# Reshaping a nanobody interface against a YCII-related protein

The target is a YCII-related domain-containing protein from Alphaproteobacteria: MPMFAFICRDGGDKSEARRTHLIEHLRYVESIVDHMVVGGPCPPTAPFDLRQFEASLMVYKAETMSQARELLENDPYYKNKIWDSVETLLFNPVAGTYIGGTTWDIVDGQMIRKANAQTAE

The starting binder is a 121-residue nanobody (VHH): QVQLQESGGGLVQAGGSLRLSCAASRSGVIMLLVNWYRQPPGMQRELVATIFGPFNTYYADSVKGRFTISRDRARNTVYLQMNSLKPEDTGVYYCNAEVVDFEEDDLGEYWGQGTQVTVSS

Predicted structure:
Amino acid sequence: MPMFAFICRDGGDKSEARRTHLIEHLRYVESIVDHMVVGGPCPPTAPFDLRQFEASLMVYKAETMSQARELLENDPYYKNKIWDSVETLLFNPVAGTYIGGTTWDIVDGQMIRKANAQTAE
Amino acid sequence: QVQLQESGGGLVQAGGSLRLSCAASRSGVIMLLVNWYRQPPGMQRELVATIFGPFNTYYADSVKGRFTISRDRARNTVYLQMNSLKPEDTGVYYCNAEVVDFEEDDLGEYWGQGTQVTVSS
Repeated sequence: MPMFAFICRDGGDKSEARRTHLIEHLRYVESIVDHMVVGGPCPPTAPFDLRQFEASLMVYKAETMSQARELLENDPYYKNKIWDSVETLLFNPVAGTYIGGTTWDIVDGQMIRKANAQTAE
Repeated sequence: QVQLQESGGGLVQAGGSLRLSCAASRSGVIMLLVNWYRQPPGMQRELVATIFGPFNTYYADSVKGRFTISRDRARNTVYLQMNSLKPEDTGVYYCNAEVVDFEEDDLGEYWGQGTQVTVSS
């Protein structure tokens, strides 16, 4: 099933609005979690401050881009204009601890694809 | 009403270890963002370590490699494992958390009372 990544940027300090809608947002995410690959807030790195966020990264699995976008647009953070801009990417995960390592091996200097590589979970 | 309770402080010789605990006073709450601060004698309070979400941890440079922050979600408790303790680690250690109360639909910031850590040379 295709995966779609959304980089959802606040475009300014939305800390109070995020707090106001947090519980509503968490309940929504819970209701659609079977469609979510990974998601979460992105705090600033300079200076580091975990009470502020610049963005959210939201990755859904869906049959189409339109279906993935519907999942995003029903989020209370989208509906309440917390996210100023959204960048959309079709995403093909090929390596990482969330997918059980790599989808390949290197044997005698040659890359060999693992048969029917599966995501961890 | 939510309260945070620290425990596990005490007197230890240099090179020793302690584990601090921070627990929320009641069920039905989740600690989202948890910080450990310390206040050395005669100095201002300083950030020591942070955990947010299931995977992200940050440490002050002075404690990297020696301290580990972790959480036990079943016990709603956050730990600070402090190894290779130095006299410079002496101070009052405070737990600080953003806490979601799903029963009251409330988000708040809370501080514990502090726990004394004394490292003798």

On the target, the site spans a helical face (Arg19, Leu22, Ile23, Leu26, Arg27), the strand residue Pro41, and loop residues Phe48, Leu50, Arg51, Phe53 and Tyr98. The starting nanobody lays CDR3 along the helical face and against target Arg51, while CDR1 and CDR2 meet the loops. Numbering is sequential along each chain and follows no antibody scheme.

All structures and outcomes here are computed, and none has been confirmed by experiment. Each round makes its replacements on the best design so far, called the template.

## Round 1: F52M, E98D, F102H

Against the target, the F52M/E98D/F102H variant is predicted to perform worse than the template. In the starting binder, Phe52 grazes target Pro43, Phe48 and Leu50, Glu98 forms salt bridges with target Arg19 and Arg51, and Phe102 rests on target Ile23 and Leu26. A more polar histidine may suit that greasy patch poorly, but the variant cannot be placed reliably, so the cause stays open. The template is unchanged.

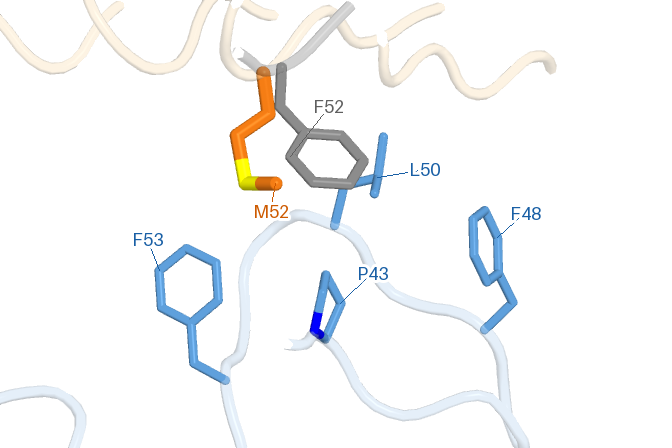
F52M beside target Pro43, Phe48, Leu50 and Phe53, with the old side chain gray, the new one orange and target residues blue. Each close-up shows one of several predicted models, with close polar atoms joined by dashes; the discussion ignores those that don't recur across predictions.

## Round 2: L32N, N35Y, E98V

The L32N/N35Y/E98V variant is expected to bind far less tightly than the template and is dropped. Binder Leu32 and Asn35 only brush target Leu22 and Arg51, respectively, whereas Glu98 pairs with the target's arginines. Valine cannot replace that charge, which is a plausible cause, though there is no dependable pose to check it against.

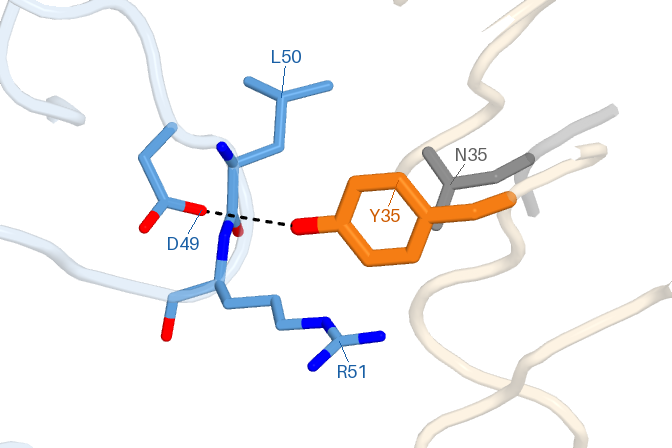
N35Y near target Asp49, Leu50 and Arg51.

## Round 3: I30L, E98D, L107F

Under I30L, E98D and L107F, predicted binding is improved. Binder position 30 makes no lasting contact before or after. The shorter Asp98 gives up the salt bridge to target Arg19, but keeps the one to Arg51 and also packs against it. Phe107 covers target Arg19 and Leu22 as leucine did, perhaps more fully with its broad ring. The credit cannot be divided, and all three replacements enter the template.

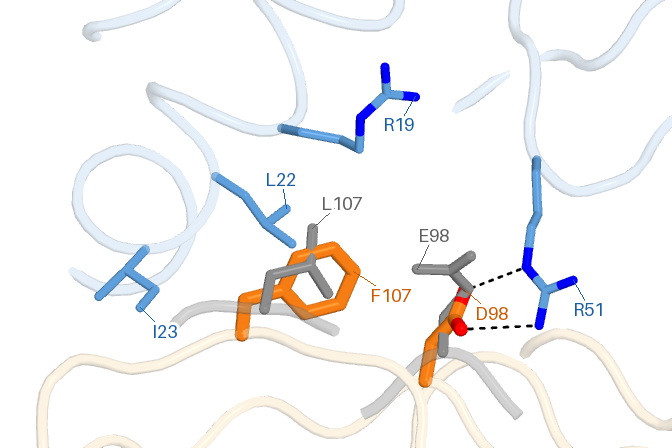
L107F and E98D with target Arg19, Leu22, Ile23 and Arg51.

## Round 4: P54A, F55M

With P54A and F55M, the modelled interaction benefits. Binder Ala54 now lightly touches target Tyr98, where proline had no steady contact, and Met55 takes over phenylalanine's packing on that ring. A freer backbone and a flexible side chain may help CDR2 settle there. Although binder Phe52 loses its packing against target Phe53, both replacements are carried forward.

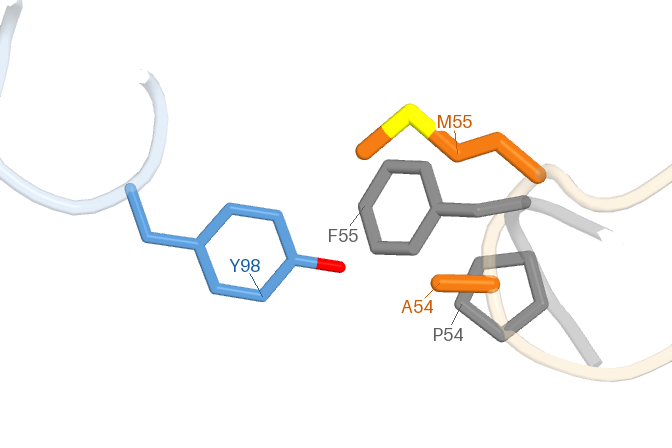
F55M and P54A beside target Tyr98.

## Round 5: L33Y, D106Y

Assessed with L33Y and D106Y, the binder is computed to underperform the template. Its Leu33 lies against target Leu50 and Arg51, while Tyr33 keeps Leu50 but trades Arg51 for Phe53. Binder position 106 skims target Ile23 either way. A poor fit of the larger ring at 33 is thus the likelier explanation, and neither replacement is kept.

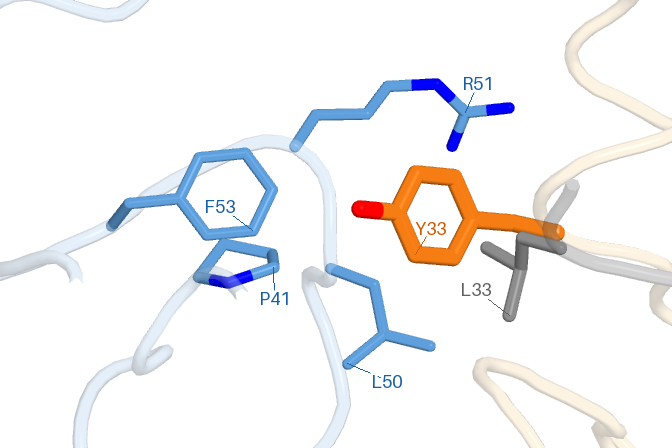
L33Y among target Pro41, Leu50, Arg51 and Phe53.

## Round 6: N56S

N56S probably improves binding, going by the prediction. Neither asparagine nor serine holds a contact with the target here, but nearby binder Phe52 gains packing against target Pro41 and Phe53. The benefit therefore seems indirect, perhaps because the smaller side chain lets CDR2 sit differently. Ser56 joins the template.

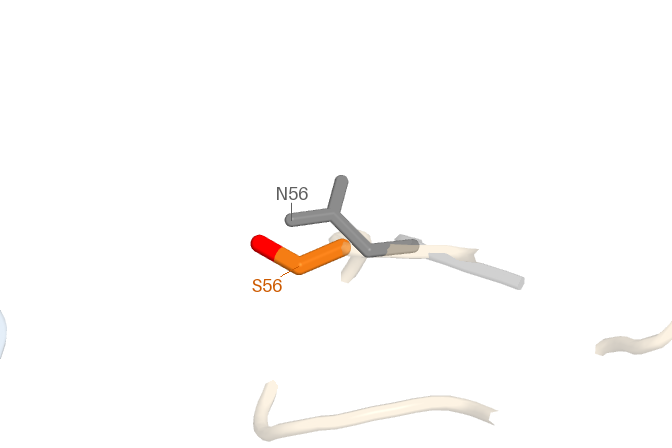
N56S, with no target residue close enough to draw.

## Round 7: D106N

The D106N variant is predicted to perform on par with the template. Acid and amide both just graze target Ile23, so the charge at this binder position appears dispensable. Binder Phe102 picks up packing against target Arg27 without any overall gain, and the template keeps Asp106.

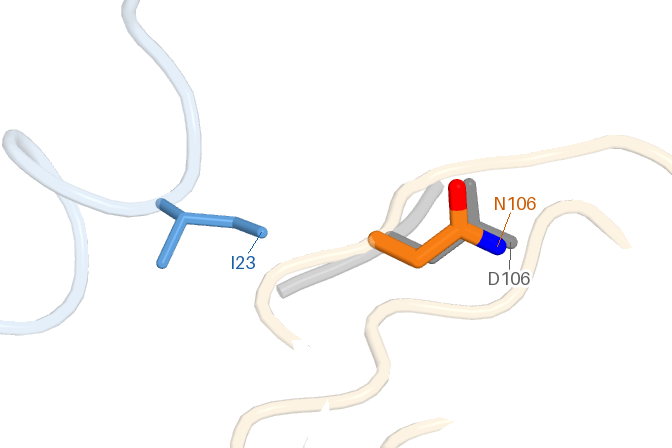
D106N next to target Ile23.

## Round 8: F52Y, N96Q, E103D

The F52Y/N96Q/E103D variant may well bind more tightly than the template, as modelled. Binder Tyr52 retains the packing on target Pro41 and Phe53 and extends it to Leu50. Gln96 hydrogen-bonds to target Arg51 just as asparagine did, and position 103 remains without a steady partner. The tyrosine's wider contact is a tempting explanation, but this round does not isolate it. All three replacements go into the template.

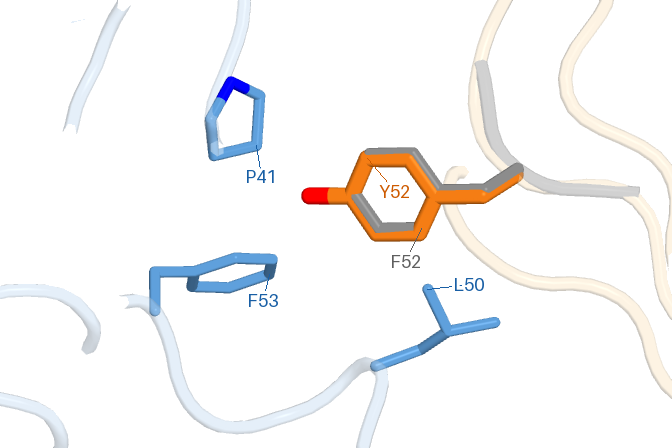
F52Y with target Pro41, Leu50 and Phe53.

## Round 9: T50Y, D98W, V100T

Under T50Y, D98W and V100T, predicted binding is severely impaired. In the template, Thr50 sits against target Leu50, Asp98 pairs with target Arg51, and Val100 packs against target Ile23 and Leu26. The variant yields no trustworthy pose and is discarded. Crowding by the large rings, loss of the acid and a hydroxyl on a nonpolar patch could each contribute.

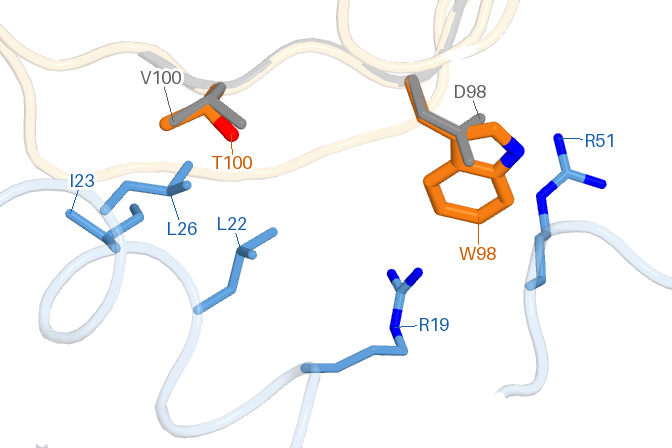
V100T and D98W, laid onto the earlier design's pose, with target Arg19, Leu22, Ile23, Leu26 and Arg51.

## Round 10: Y52G, D101L, F102D

With Y52G, D101L and F102D, the modelled interaction suffers badly. Binder Asp101 has only glancing contact with target Ile23, but the other replacements remove well-seated rings: Tyr52 from target Pro41, Leu50 and Phe53, and Phe102 from target Leu26 and Arg27. Glycine and aspartate presumably cannot cover those surfaces, although no reliable pose emerges to show it. The template stands.

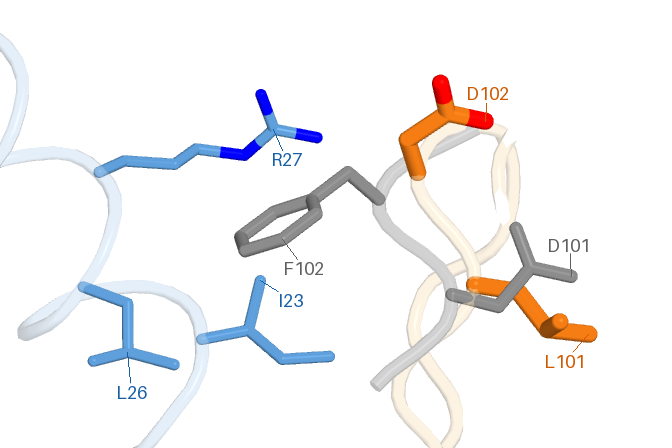
F102D and D101L, laid onto the earlier design's pose, with target Ile23, Leu26 and Arg27.

## Round 11: L30Y, Y52F, D105S

Carrying L30Y, Y52F and D105S, the binder is predicted to fall far short of the template. A bulky ring replaces Leu30, which only brushes target Leu26. Tyr52 loses its hydroxyl, and serine removes the salt bridge that the template's Asp105 now makes with target Arg27. Earlier templates dock with Phe52, so that reversal seems unlikely to be the whole story. The variant's placement is too uncertain to say more, and it is set aside.

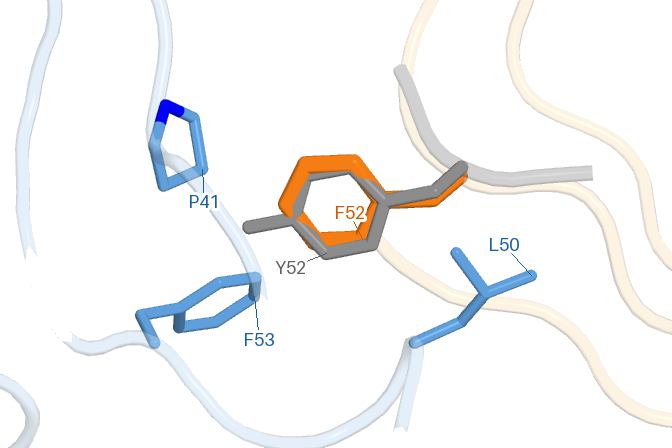
Y52F beside target Pro41, Leu50 and Phe53.

## Round 12: L33Y, E109D

Together, L33Y and E109D are expected to impair binding greatly. Binder Tyr33 scarcely reaches target Leu50 and lacks leucine's packing on Arg51. The shorter Asp109 loses glutamate's salt bridge to that arginine, and the hydrogen bond from binder Gln96 goes too. New packing by binder Leu32 on target Leu22, and by binder Phe107 on target Ile23, apparently cannot offset the losses around Arg51. Neither replacement is kept.

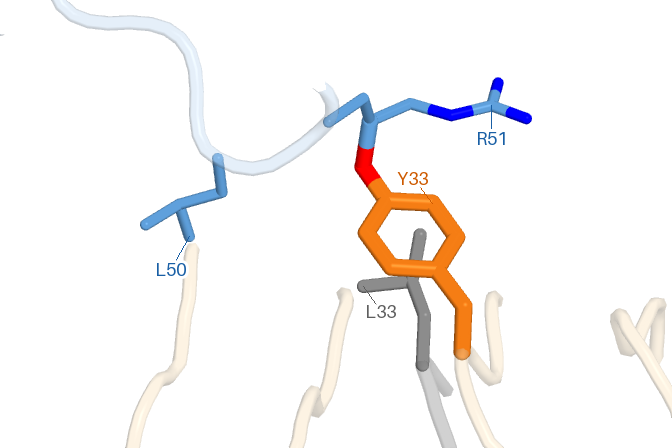
L33Y with target Leu50 and Arg51.

## Round 13: Y52F, M55I, F107L

Against the target, the Y52F/M55I/F107L variant is computed to perform far worse than the template. Binder Phe52 holds target Pro41 and Phe53 but not Leu50, branched Ile55 hardly meets target Tyr98, and Leu107 still covers target Arg19 and Leu22. Elsewhere, binder Tyr58 comes off target Leu50, and Asp98 and Glu109 lose their salt bridges to target Arg51. Conservative packing changes may thus shift the binder enough to break distant charge pairs. The template is retained.

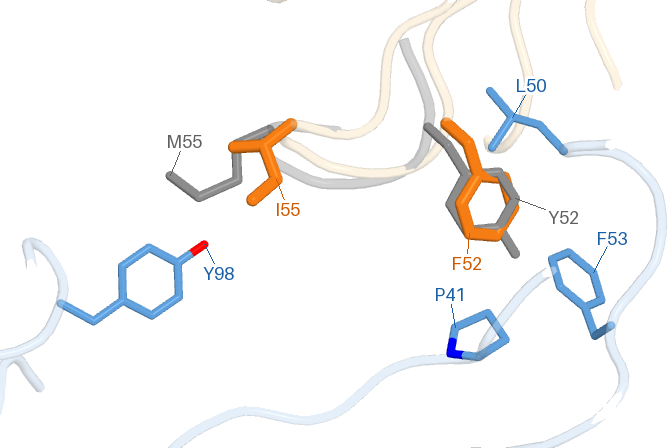
Y52F and M55I with target Pro41, Leu50, Phe53 and Tyr98.

## Round 14: N35E, D105I

The N35E/D105I variant may well bind less tightly than the template, according to the prediction. Binder Glu35 turns a faint contact with target Arg51 into a salt bridge, while Ile105 exchanges the salt bridge to target Arg27 for packing on Ile23. Since Arg51 already has acidic partners, another may add too little to repay the loss at Arg27. The pair is not carried forward.

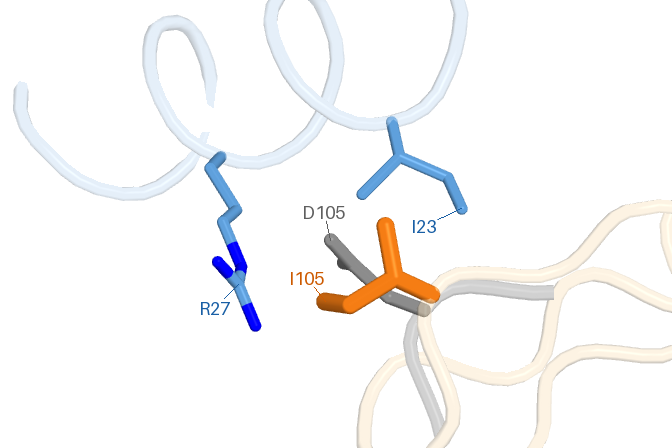
D105I near target Ile23 and Arg27.

## Round 15: Y58I, D98Y, F107W

Under Y58I, D98Y and F107W, predicted binding is sharply impaired. Binder Ile58 keeps target Phe48 but loses Leu50. Tyr98 packs against and hydrogen-bonds to target Arg51, yet cannot form aspartate's salt bridge. Trp107 preserves the packing on target Arg19 and Leu22 and adds hydrogen bonding to Arg19.

Meanwhile, binder Leu33, Thr50 and Tyr52 lose their packing on target Arg51, Leu50 and Pro41, respectively. The larger rings may be levering the binder away from this region. The template stays as it is.

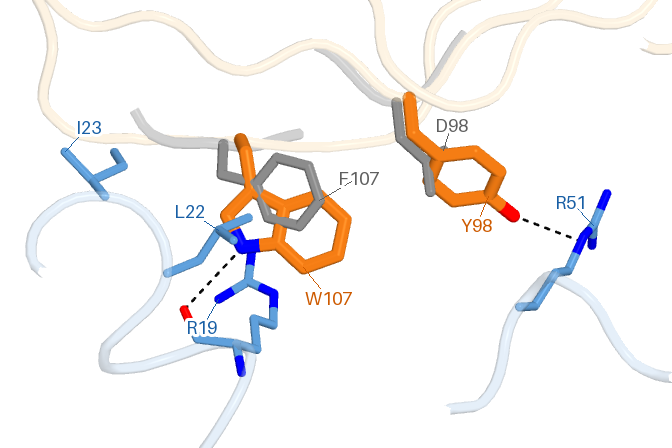
F107W and D98Y with target Arg19, Leu22, Ile23 and Arg51.

## The final design and what the target favors

The best design overall is the template from round 8: QVQLQESGGGLVQAGGSLRLSCAASRSGVLMLLVNWYRQPPGMQRELVATIYGAMSTYYADSVKGRFTISRDRARNTVYLQMNSLKPEDTGVYYCQADVVDFDEDDFGEYWGQGTQVTVSS

It carries I30L, F52Y, P54A, F55M, N56S, N96Q, E98D, E103D and L107F. It is predicted to bind far better than the starting nanobody, with a confidently modelled interface.

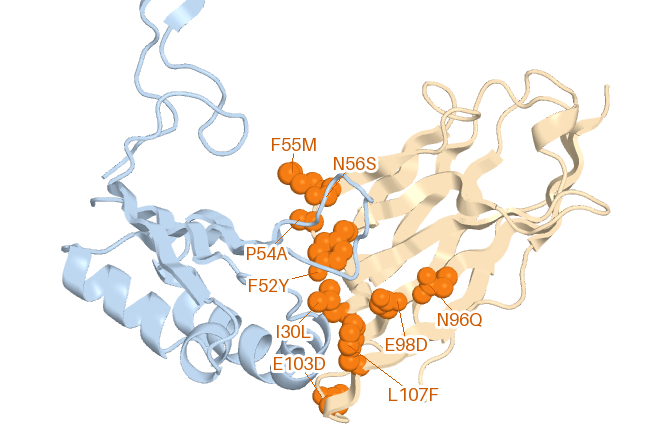
The whole final complex, with the target pale blue, the binder pale orange and side chains that differ from the start as orange spheres.

Around target Arg51, the predictions favor a polar network: a short acid at binder position 98, a longer acid at 109 and an amide at 96, with Leu33 packed alongside. On the helical face, they favor nonpolar cover, with binder Val100 on target Ile23 and Leu26, Phe102 on Leu26 and Arg27, and Phe107 on Arg19 and Leu22. Target Arg27 also takes a salt bridge from binder Asp105 and a hydrogen bond from the backbone of Phe102.

In CDR2, they favor Tyr52 against target Pro41, Leu50 and Phe53, Tyr58 against target Phe48 and Leu50, a compact Thr50 on that same leucine, and a flexible Met55 on target Tyr98. Serine at binder position 56 seems to help indirectly.

The changes to avoid, each seen only in combination with others, are removing the acid at binder position 98 or 105, shortening Glu109, putting tyrosine at 33 or 50, and giving up the tyrosines at 52 and 58 or the phenylalanines at 102 and 107. In these predictions, new contacts elsewhere never make up for a broken network around target Arg51.